A methionine in a loop of the bacterial UPF0102 protein VP0448 was the most distinctive residue of this site, a flexible, nonpolar side chain among polar neighbours. The rest of the site included strands bearing charged and hydrophobic residues, and a tryptophan on a helix. The binder was a nanobody. All structures and binding effects described here came from a structure prediction model, and none was measured in a laboratory.

Target sequence: MGLFSKRQIGNQYETLAKQYLQRQGLRFLDQNYLTKFGEIDLIFQQDETIVFVEVKYRKNDHFGSAAEMVTNAKMRKLIKTAQVWLSQQRTMNTIDYRFDVIAIHDSGRDINWIQNAISEG

Starting nanobody: QVQLQESGGGLVQAGGSLRLSCTTSGFTSRIYIMSWFRQAPGEEREFVGAISRRKGSTDYADSVKGRFTISRDNAKNTFYLQMNSLKTEDTAVYYCAASKIIVPRGEEYYDYWGQGTQVTVSS

Computed backbone of the complex, before any changes:
Amino acid sequence: MGLFSKRQIGNQYETLAKQYLQRQGLRFLDQNYLTKFGEIDLIFQQDETIVFVEVKYRKNDHFGSAAEMVTNAKMRKLIKTAQVWLSQQRTMNTIDYRFDVIAIHDSGRDINWIQNAISEG
Amino acid sequence: QVQLQESGGGLVQAGGSLRLSCTTSGFTSRIYIMSWFRQAPGEEREFVGAISRRKGSTDYADSVKGRFTISRDNAKNTFYLQMNSLKTEDTAVYYCAASKIIVPRGEEYYDYWGQGTQVTVSS
């Protein structure tokens, strides 16, 4: 058995998050969408809403003040990246979208889906 | 069973108008986008325009913007493509299609297709 790289481990948790959301009935559209502004881990559709998803893995992660600080800076990058993705679609005049977080703990045994986790200020 | 049927194709002179109809049946609440595509001989199918099922928002290819209009009559389960100021390059088989994806980028994102109707624009 060979050693897993950090990217291979991250891919495993992205796969778990993808499968989890598919089981919730969301339709997978894209993944690992990279721009000069940042990256979006997963992109789904739920009903008529585009759902941009950030996947986080932490052994003992806690949603406290540190998460809020990272969320604000990360949020601006995610919004810009999402707008680039949206601009590349043949889109109607308005498309509803949101940003969700999938938090994975306990080696994948605890999956927490936080809807509307990122809101613009 | 989801079905789409186009009608209204035919021969028309350049500068003229034609309205295509797409009659639908068996649609579920998870079909969000109705679109028109067209295919000229020897070419790939190209997007013409789309309408969102709930919001009625529309989008059009640059080549037809301002000349073509998509509309819907919910009572008749029918979508229309009104084509005005027709040009010879509009000659094609026109297809009605439906998608479960709200941002379909290409024909591979469309789940259901009609059989097509021929539009021929003569000079």
């Amino acid at each position: 058995m060979g050693l897993f790289s950090k990217r291979q481990i991250g891919n495993q948790y992205e796969t778990l998050a993808k499968q989890y959301l598919q089981r919730q009935g969301l339709r997978f559209l894209d993944q690992n969408y990279l721009t000069k502004f940042g990256e979006i881990d997963l992109i789904f559709q739920q009903d008529e809403t585009i759902v941009f998803v950030e996947v986080k893995y932490r052994k003992n992660d806690h949603f406290g003040s540190a998460a809020e600080m990272v969320t604000n800076a990360k949020m601006r990058k995610l919004i810009k990246t999402a707008q680039v993705w949206l601009s590349q679609q043949r889109t109607m005049n308005t498309i509803d979208y949101r940003f969700d977080v999938i938090a994975i703990h306990d080696s994948g045994r605890d999956i927490n889906w936080i809807q509307n986790a990122i809101s613009e200020g | 069973q989801v079905q789409l049927q186009e009608s209204g194709g035919g021969l028309v002179q350049a500068g003229g108008s034609l309205r295509l109809s797409c009659t639908t049946s068996g649609f579920t609440s998870r079909i969000y986008i109705m679109s028109w595509f067209r295919q000229a001989p020897g070419e790939e199918r190209e997007f013409v325009g789309a309408i969102s099922r709930r919001k009625g928002s529309t989008d059009y290819a640059d080549s037809v913007k301002g000349r073509f209009t998509i509309s819907r009559d919910n009572a008749k389960n029918t979508f229309y493509l009104q084509m005005n100021s027709l040009k010879t390059e509009d000659t094609a088989v026109y297809y009605c299609a439906a998608s479960k994806i709200i941002v379909p980028r290409g024909e591979e994102y469309y789940d259901y297709w009609g059989q097509g109707t021929q539009v021929t624009v003569s000079s």

At the start, the nanobody's CDR1 and CDR2 loops gathered around that methionine, M92, and also touched the target's acidic E48. CDR3 lay along the target's strands, with backbone hydrogen bonds to Q45. Each mutant was made from, and compared with, the best design so far, called the parent.

The first mutant carried A50→S and I102→Q. A50 had touched target M92, while I102 had a backbone hydrogen bond to target Q45 and rested against Q45, E48 and I50. The pair was predicted to diminish binding greatly. No reliable complex emerged, so new contacts could not be read. Both mutations put polar groups near nonpolar target side chains, and either might have paid a price for shedding water.

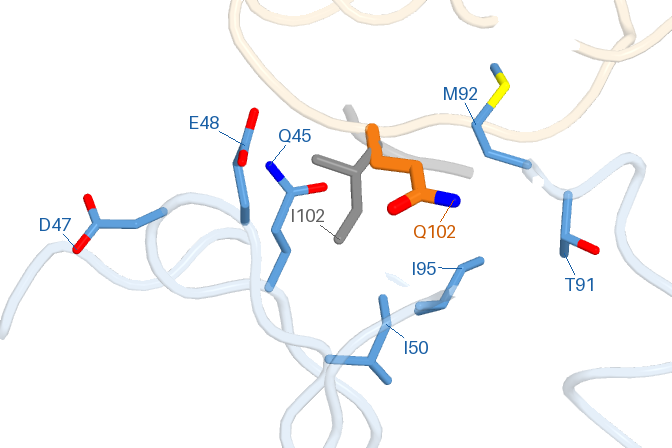
I102→Q near target Q45, E48 and I50, with the old side chain gray, the new one orange and target residues blue. Each close-up shows one of several predicted models, with close polar atoms joined by dashes; the discussion ignores those that don't recur across predictions.

The next mutant combined I33→V, at another contact with target M92, and P104→E, where proline had only grazed target R90. It came out about level in the prediction, and the parent stayed. V33 had no steady contact, whereas E104 formed a salt bridge with R90. A gain may have offset a loss, or neither may have mattered much.

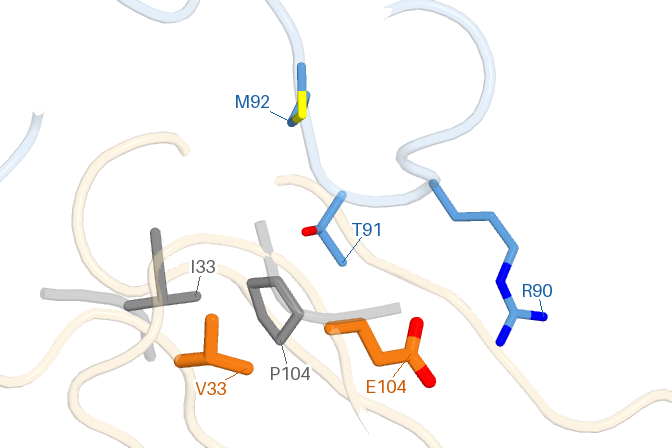
P104→E and I33→V beside target R90, T91 and M92.

S57→E in CDR2 was paired with I101→W in CDR3. S57 had leaned on target M92, and I101 on target R27 and L29. This mutant was predicted to boost binding and became the parent. E57 kept M92 and added a hydrogen bond to target T94, while W101 spread across target R27, F28 and L29. The binder's K55 also gained a hydrogen bond to T94, and its V103 reached L29. The broad indole plausibly covered the strand better and the glutamate may have steadied the loop, but their shares could not be separated.

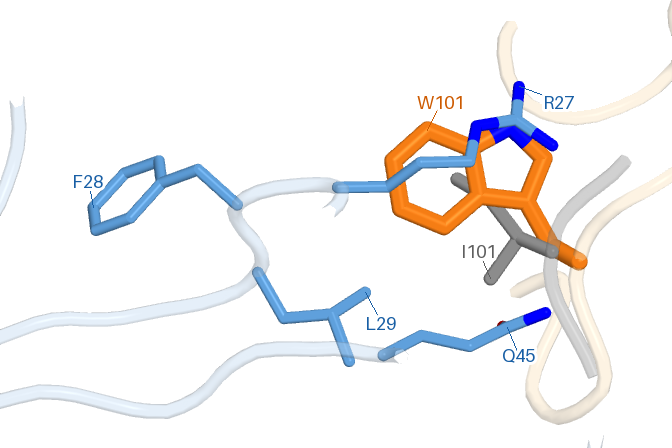
I101→W beside target R27, F28, L29 and Q45.

R54→T and V103→L followed. In the new parent, R54 formed a salt bridge with target E48, and V103 sat among target L29, I50, Q89 and T91. The mutant came out far behind in the prediction. T54 still met E48, through a hydrogen bond, but L103 retained only L29. The binder's R105 lost a salt bridge to target D30 and lay near the like charge of target R90, suggesting that the longer leucine had displaced CDR3.

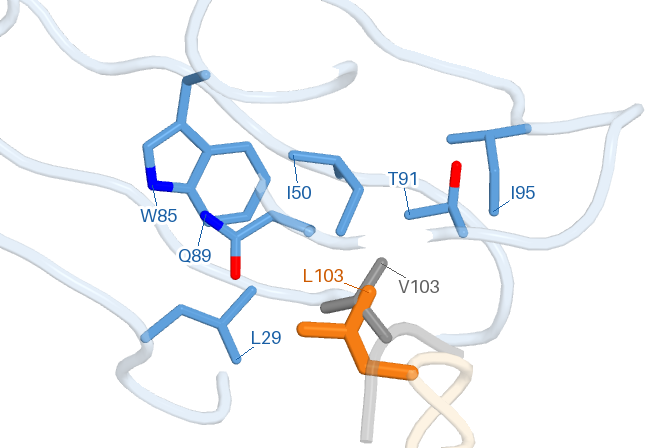
V103→L among target L29, I50, Q89 and T91.

Another mutant joined V103→L to Y32→F and K100→S. Beyond the valine's contacts, Y32 had lain against target D47 and E48, and the backbone of K100 had bonded to target R27 and Q45. The trio was predicted to diminish binding. F32 and S100 preserved those contacts, and S100 added a hydrogen bond to R27. L103 now touched only target W85 and Q89, making it the likeliest culprit.

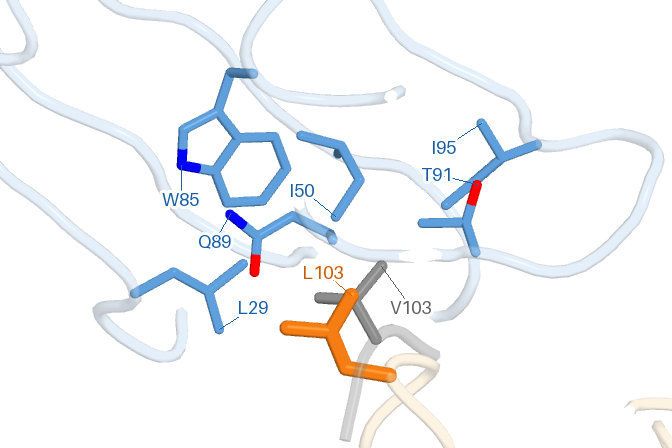
V103→L with target L29, I50, W85 and Q89.

V103→L was then made alone, changing just the valine between target L29, I50, Q89 and T91. It came out behind in the prediction. Leucine kept only L29, and the binder's R105 again left target D30 and approached target R90. Leucine is just as suited to nonpolar surroundings as valine, so the trouble was probably shape: this niche seemed to fit a short side chain branching close to the backbone.

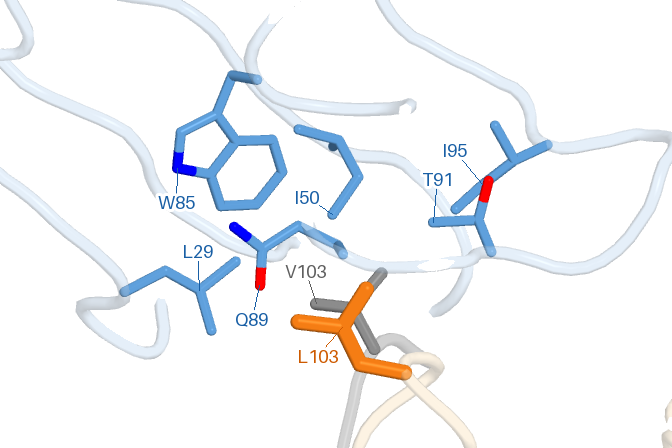
V103→L shown against target L29, I50, T91 and I95.

S52→W, R54→E and D111→Q came together. S52 had touched target M92, and R54 and D111 had formed salt bridges with target E48 and R27, respectively. The prediction put this mutant far behind. W52 still met M92, but E54 scarcely reached E48 and Q111 had no stable partner. Losing both ion pairs and setting one glutamate near another was a likely cause, although the tryptophan's bulk could have contributed.

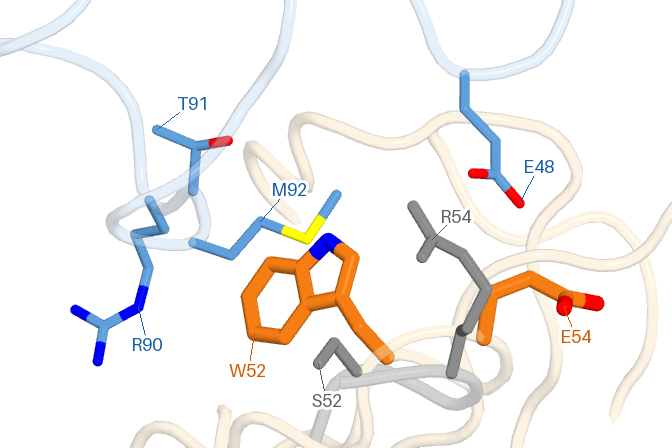
S52→W and R54→E near target E48 and M92.

The next mutations were K55→R and W101→L. K55 had hydrogen-bonded to target T94, including its backbone, and W101 had covered target R27, F28 and L29. Together they were predicted to diminish binding sharply. R55 merely brushed target N93 and T94, while L101 kept R27 and L29 and exchanged F28 for target Q45. The cost could have come from the missing hydrogen bonds, the missing flat ring, or both.

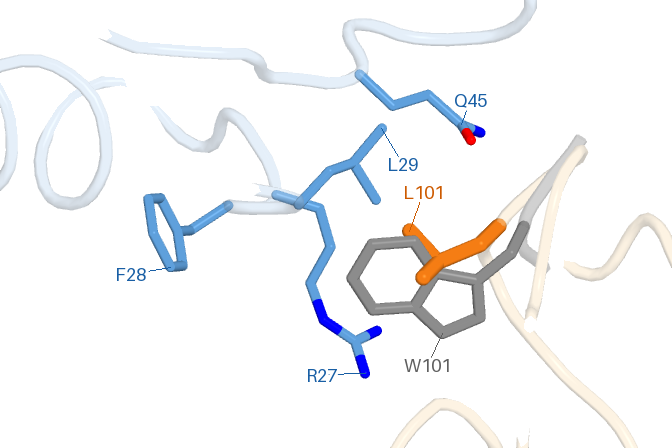
W101→L beside target R27, F28, L29 and Q45.

Within CDR3, I102→S, V103→L and R105→Y were combined. I102 had contacted target Q45 and E48 through I50, V103 had filled its niche by target L29, and R105 had paired with target D30. This mutant fell far behind in the prediction and could not be placed with confidence. Leucine was already unfavourable here, and giving up nonpolar surface and a salt bridge probably added to the damage.

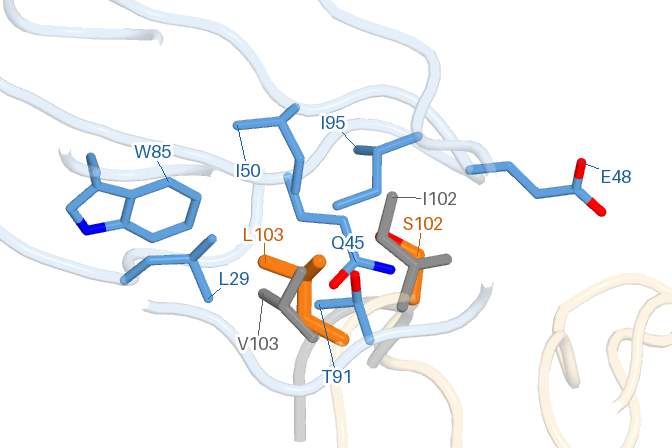
I102→S and V103→L among target L29, Q45, E48 and I50.

The single mutation S52→D altered a serine lying against target M92. It was predicted to diminish binding severely. With no dependable pose, contacts offered no explanation, but a carboxylate is costly to strip of water, and a methionine side chain would have offered it little in return.

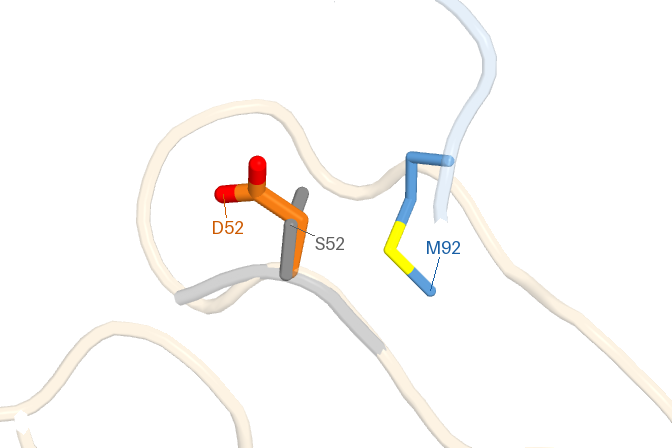
S52→D next to target M92.

I102→V trimmed one carbon from the residue touching target Q45, E48, T49 and I50. Predicted binding was essentially unchanged, and the parent was kept. V102 lost T49 but held the others, along with the backbone bond to Q45. Elsewhere, binder I33 gained target M92 and binder K55 lost a hydrogen bond to target T94. The extra carbon appeared dispensable as long as the side chain stayed branched and nonpolar.

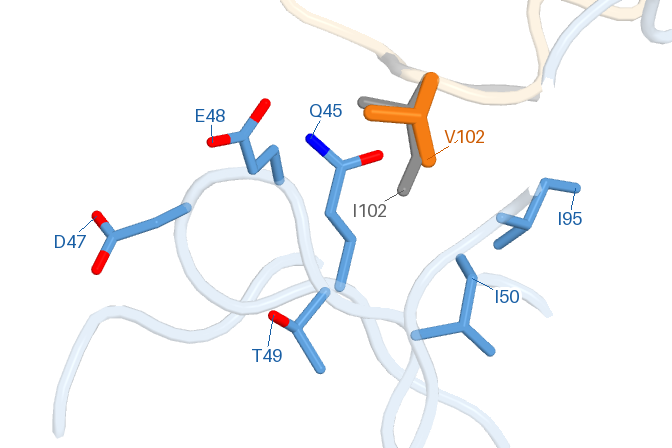
I102→V beside target Q45, E48, T49 and I50.

R105→T and Y109→F changed the arginine paired with target D30 and a tyrosine that hardly reached target L29. The mutant came out far behind in the prediction, without a trustworthy bound arrangement. The lost salt bridge was the more obvious suspect, though the tyrosine's hydroxyl might have helped shape CDR3.

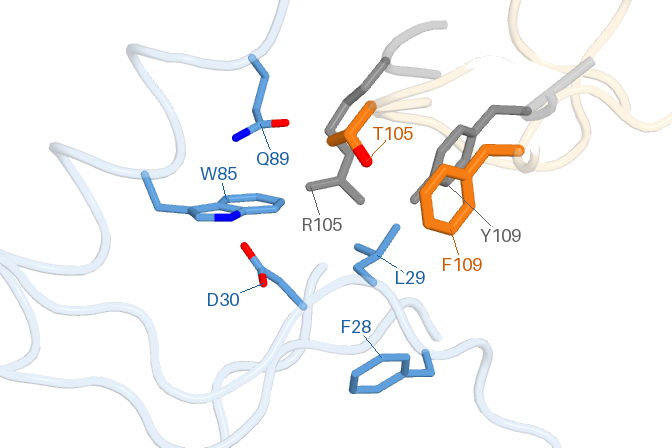
R105→T and Y109→F near target L29, D30 and Q89.

Y32→V was tried with E57→Y. Y32 had rested on target D47 and E48, while E57 had touched target M92 and hydrogen-bonded to target T94. These mutations were predicted to diminish binding greatly, and the model settled on no convincing complex. One removed an aromatic face and the other a carboxylate, so either could have been responsible.

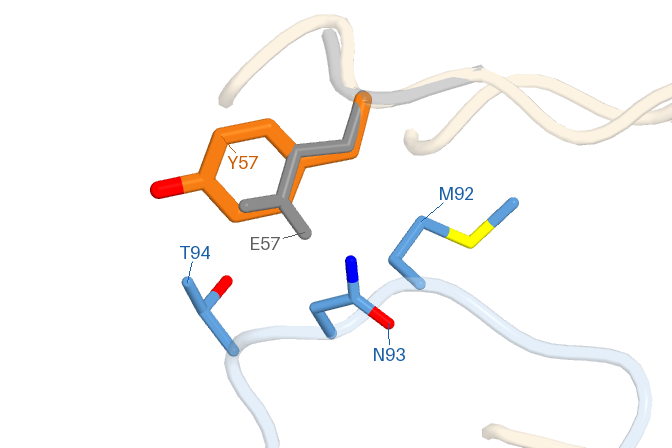
E57→Y beside target M92, N93 and T94.

Y32→K and I102→M then replaced the ring on target D47 and E48 and the branched side chain by target Q45 and I50. In the prediction the mutant finished far behind, its position too uncertain to give contacts. Lysine might seem a natural partner for acidic residues, but any attraction apparently failed to make up for losing the ring, introducing a flexible methionine, or both.

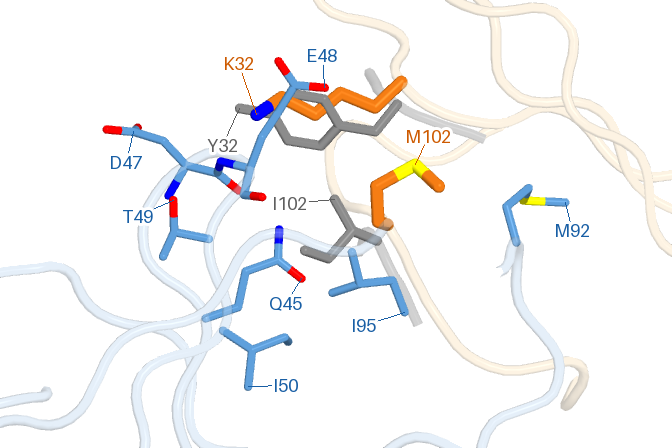
I102→M and Y32→K near target Q45, D47, E48 and I50.

Y32→L changed only the tyrosine lying on target D47 and E48. This was predicted to diminish binding steeply, and no reliable pose remained. Phenylalanine had preserved the contacts here, whereas every mutant with valine, lysine or leucine lacked a clear pose. The position therefore seemed to need an aromatic ring, perhaps to support CDR1 as well as to meet the target.

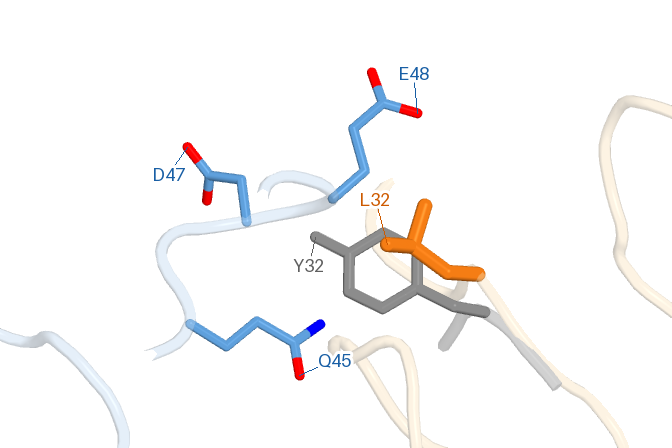
Y32→L beside target Q45, D47 and E48.

R54→T, K100→S and I102→V were next brought together. R54 had paired with target E48, the K100 backbone had bonded to target R27 and Q45, and I102 had lain against target Q45 and E48 through I50. The mutant came out ahead in the prediction and became the parent. T54 touched and hydrogen-bonded to E48, S100 added a hydrogen bond to R27, and V102 gave up T49, with the backbone bonds of both CDR3 residues intact. Removing a lysine beside the target's R27 may also have eased repulsion. Since I102→V alone had been neutral, the gain probably involved T54 or S100, both previously seen only alongside the unfavourable L103.

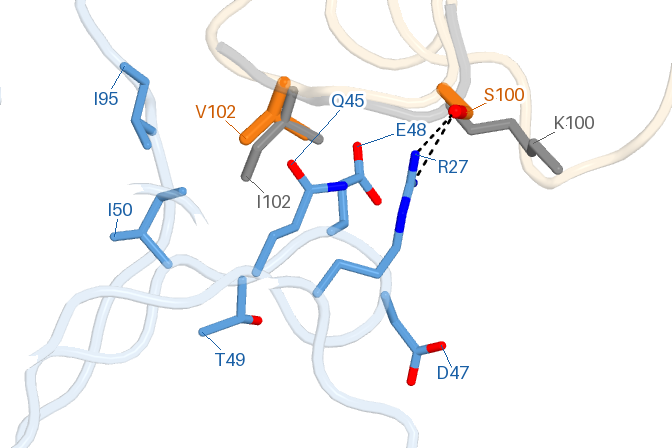
I102→V and K100→S with target R27, Q45, E48 and I50.

On this parent, D59→T replaced a CDR2 aspartate that had hydrogen-bonded to target T91. The mutation was predicted to boost binding and was carried forward. T59 settled against target M92, and the binder's E57 gained contact with target N93. An uncharged side chain with a methyl group likely suited the methionine well enough to outweigh the lost hydrogen bond.

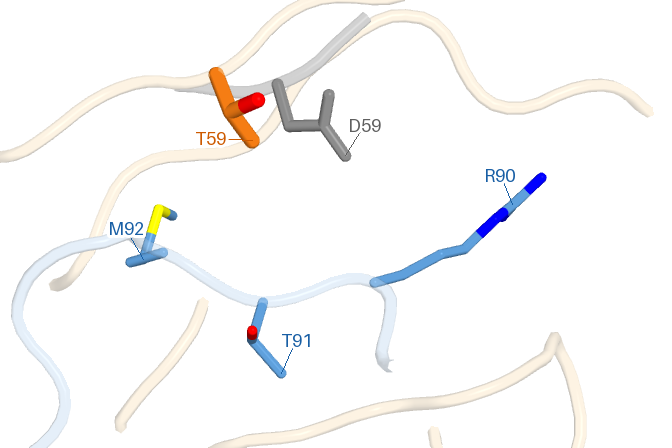
D59→T beside target R90, T91 and M92.

E57→Y was then paired with W101→L. E57 had lain along target M92, N93 and T94, hydrogen-bonding to the backbone of N93 and T94 and to the T94 side chain, and W101 had covered target R27, L29 and Q45. The mutant came out far behind in the prediction. Y57 touched only T94 and L101 only R27, and binder S52 lost target M92. Tyrosine apparently could not reproduce the carboxylate's bonds, nor leucine the indole's reach, though neither mutation was tested alone.

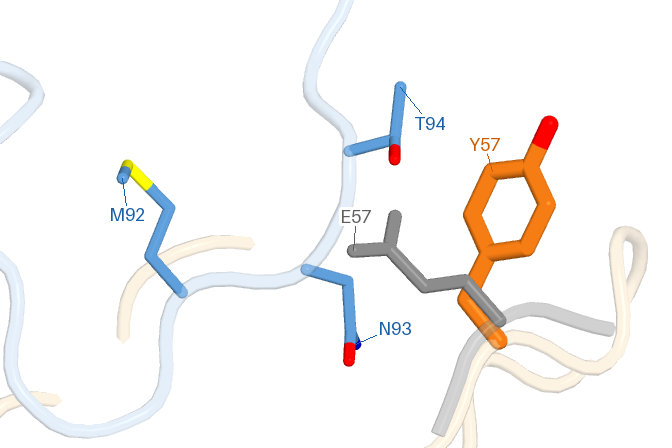
E57→Y with target M92, N93 and T94.

The best design overall carried R54→T, S57→E, D59→T, K100→S, I101→W and I102→V. It came out far ahead of the starting nanobody in the prediction, with a confidently modelled interface.

Final nanobody: QVQLQESGGGLVQAGGSLRLSCTTSGFTSRIYIMSWFRQAPGEEREFVGAISRTKGETTYADSVKGRFTISRDNAKNTFYLQMNSLKTEDTAVYYCAASSWVVPRGEEYYDYWGQGTQVTVSS

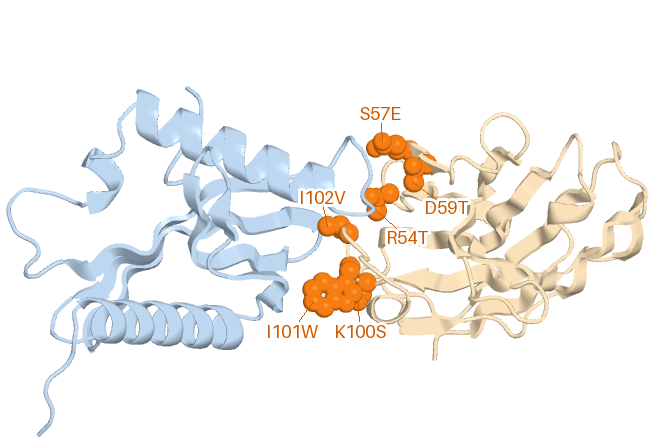
The whole final complex, with the target pale blue, the binder pale orange and side chains that differ from the start as orange spheres.

The predictions favoured a binder that held both the target's strands and its methionine loop. On the strands, CDR3 supplied backbone hydrogen bonds to target R27 and Q45, with a small polar residue at binder position 100 and a broad tryptophan at 101. Position 102 took valine or isoleucine against target I50, position 103 preferred valine, and arginine at 105 paired with target D30. By the target's E48, the favoured binder residues were an aromatic ring at 32 and a hydrogen-bonding threonine at 54.

Around target M92, the predictions favoured small, uncharged side chains at binder positions 52 and 59, with glutamate at 57 bonding to the loop and lysine at 55 reaching target T94 and D96. Several of these preferences rested on combined mutations. The clearest things to avoid, each isolated by a single mutation, were leucine at 32 or 103 and aspartate at 52 or 59. Polar residues at 102, glutamate at 54, tyrosine at 57 and leucine at 101 also looked unfavourable, with less certainty.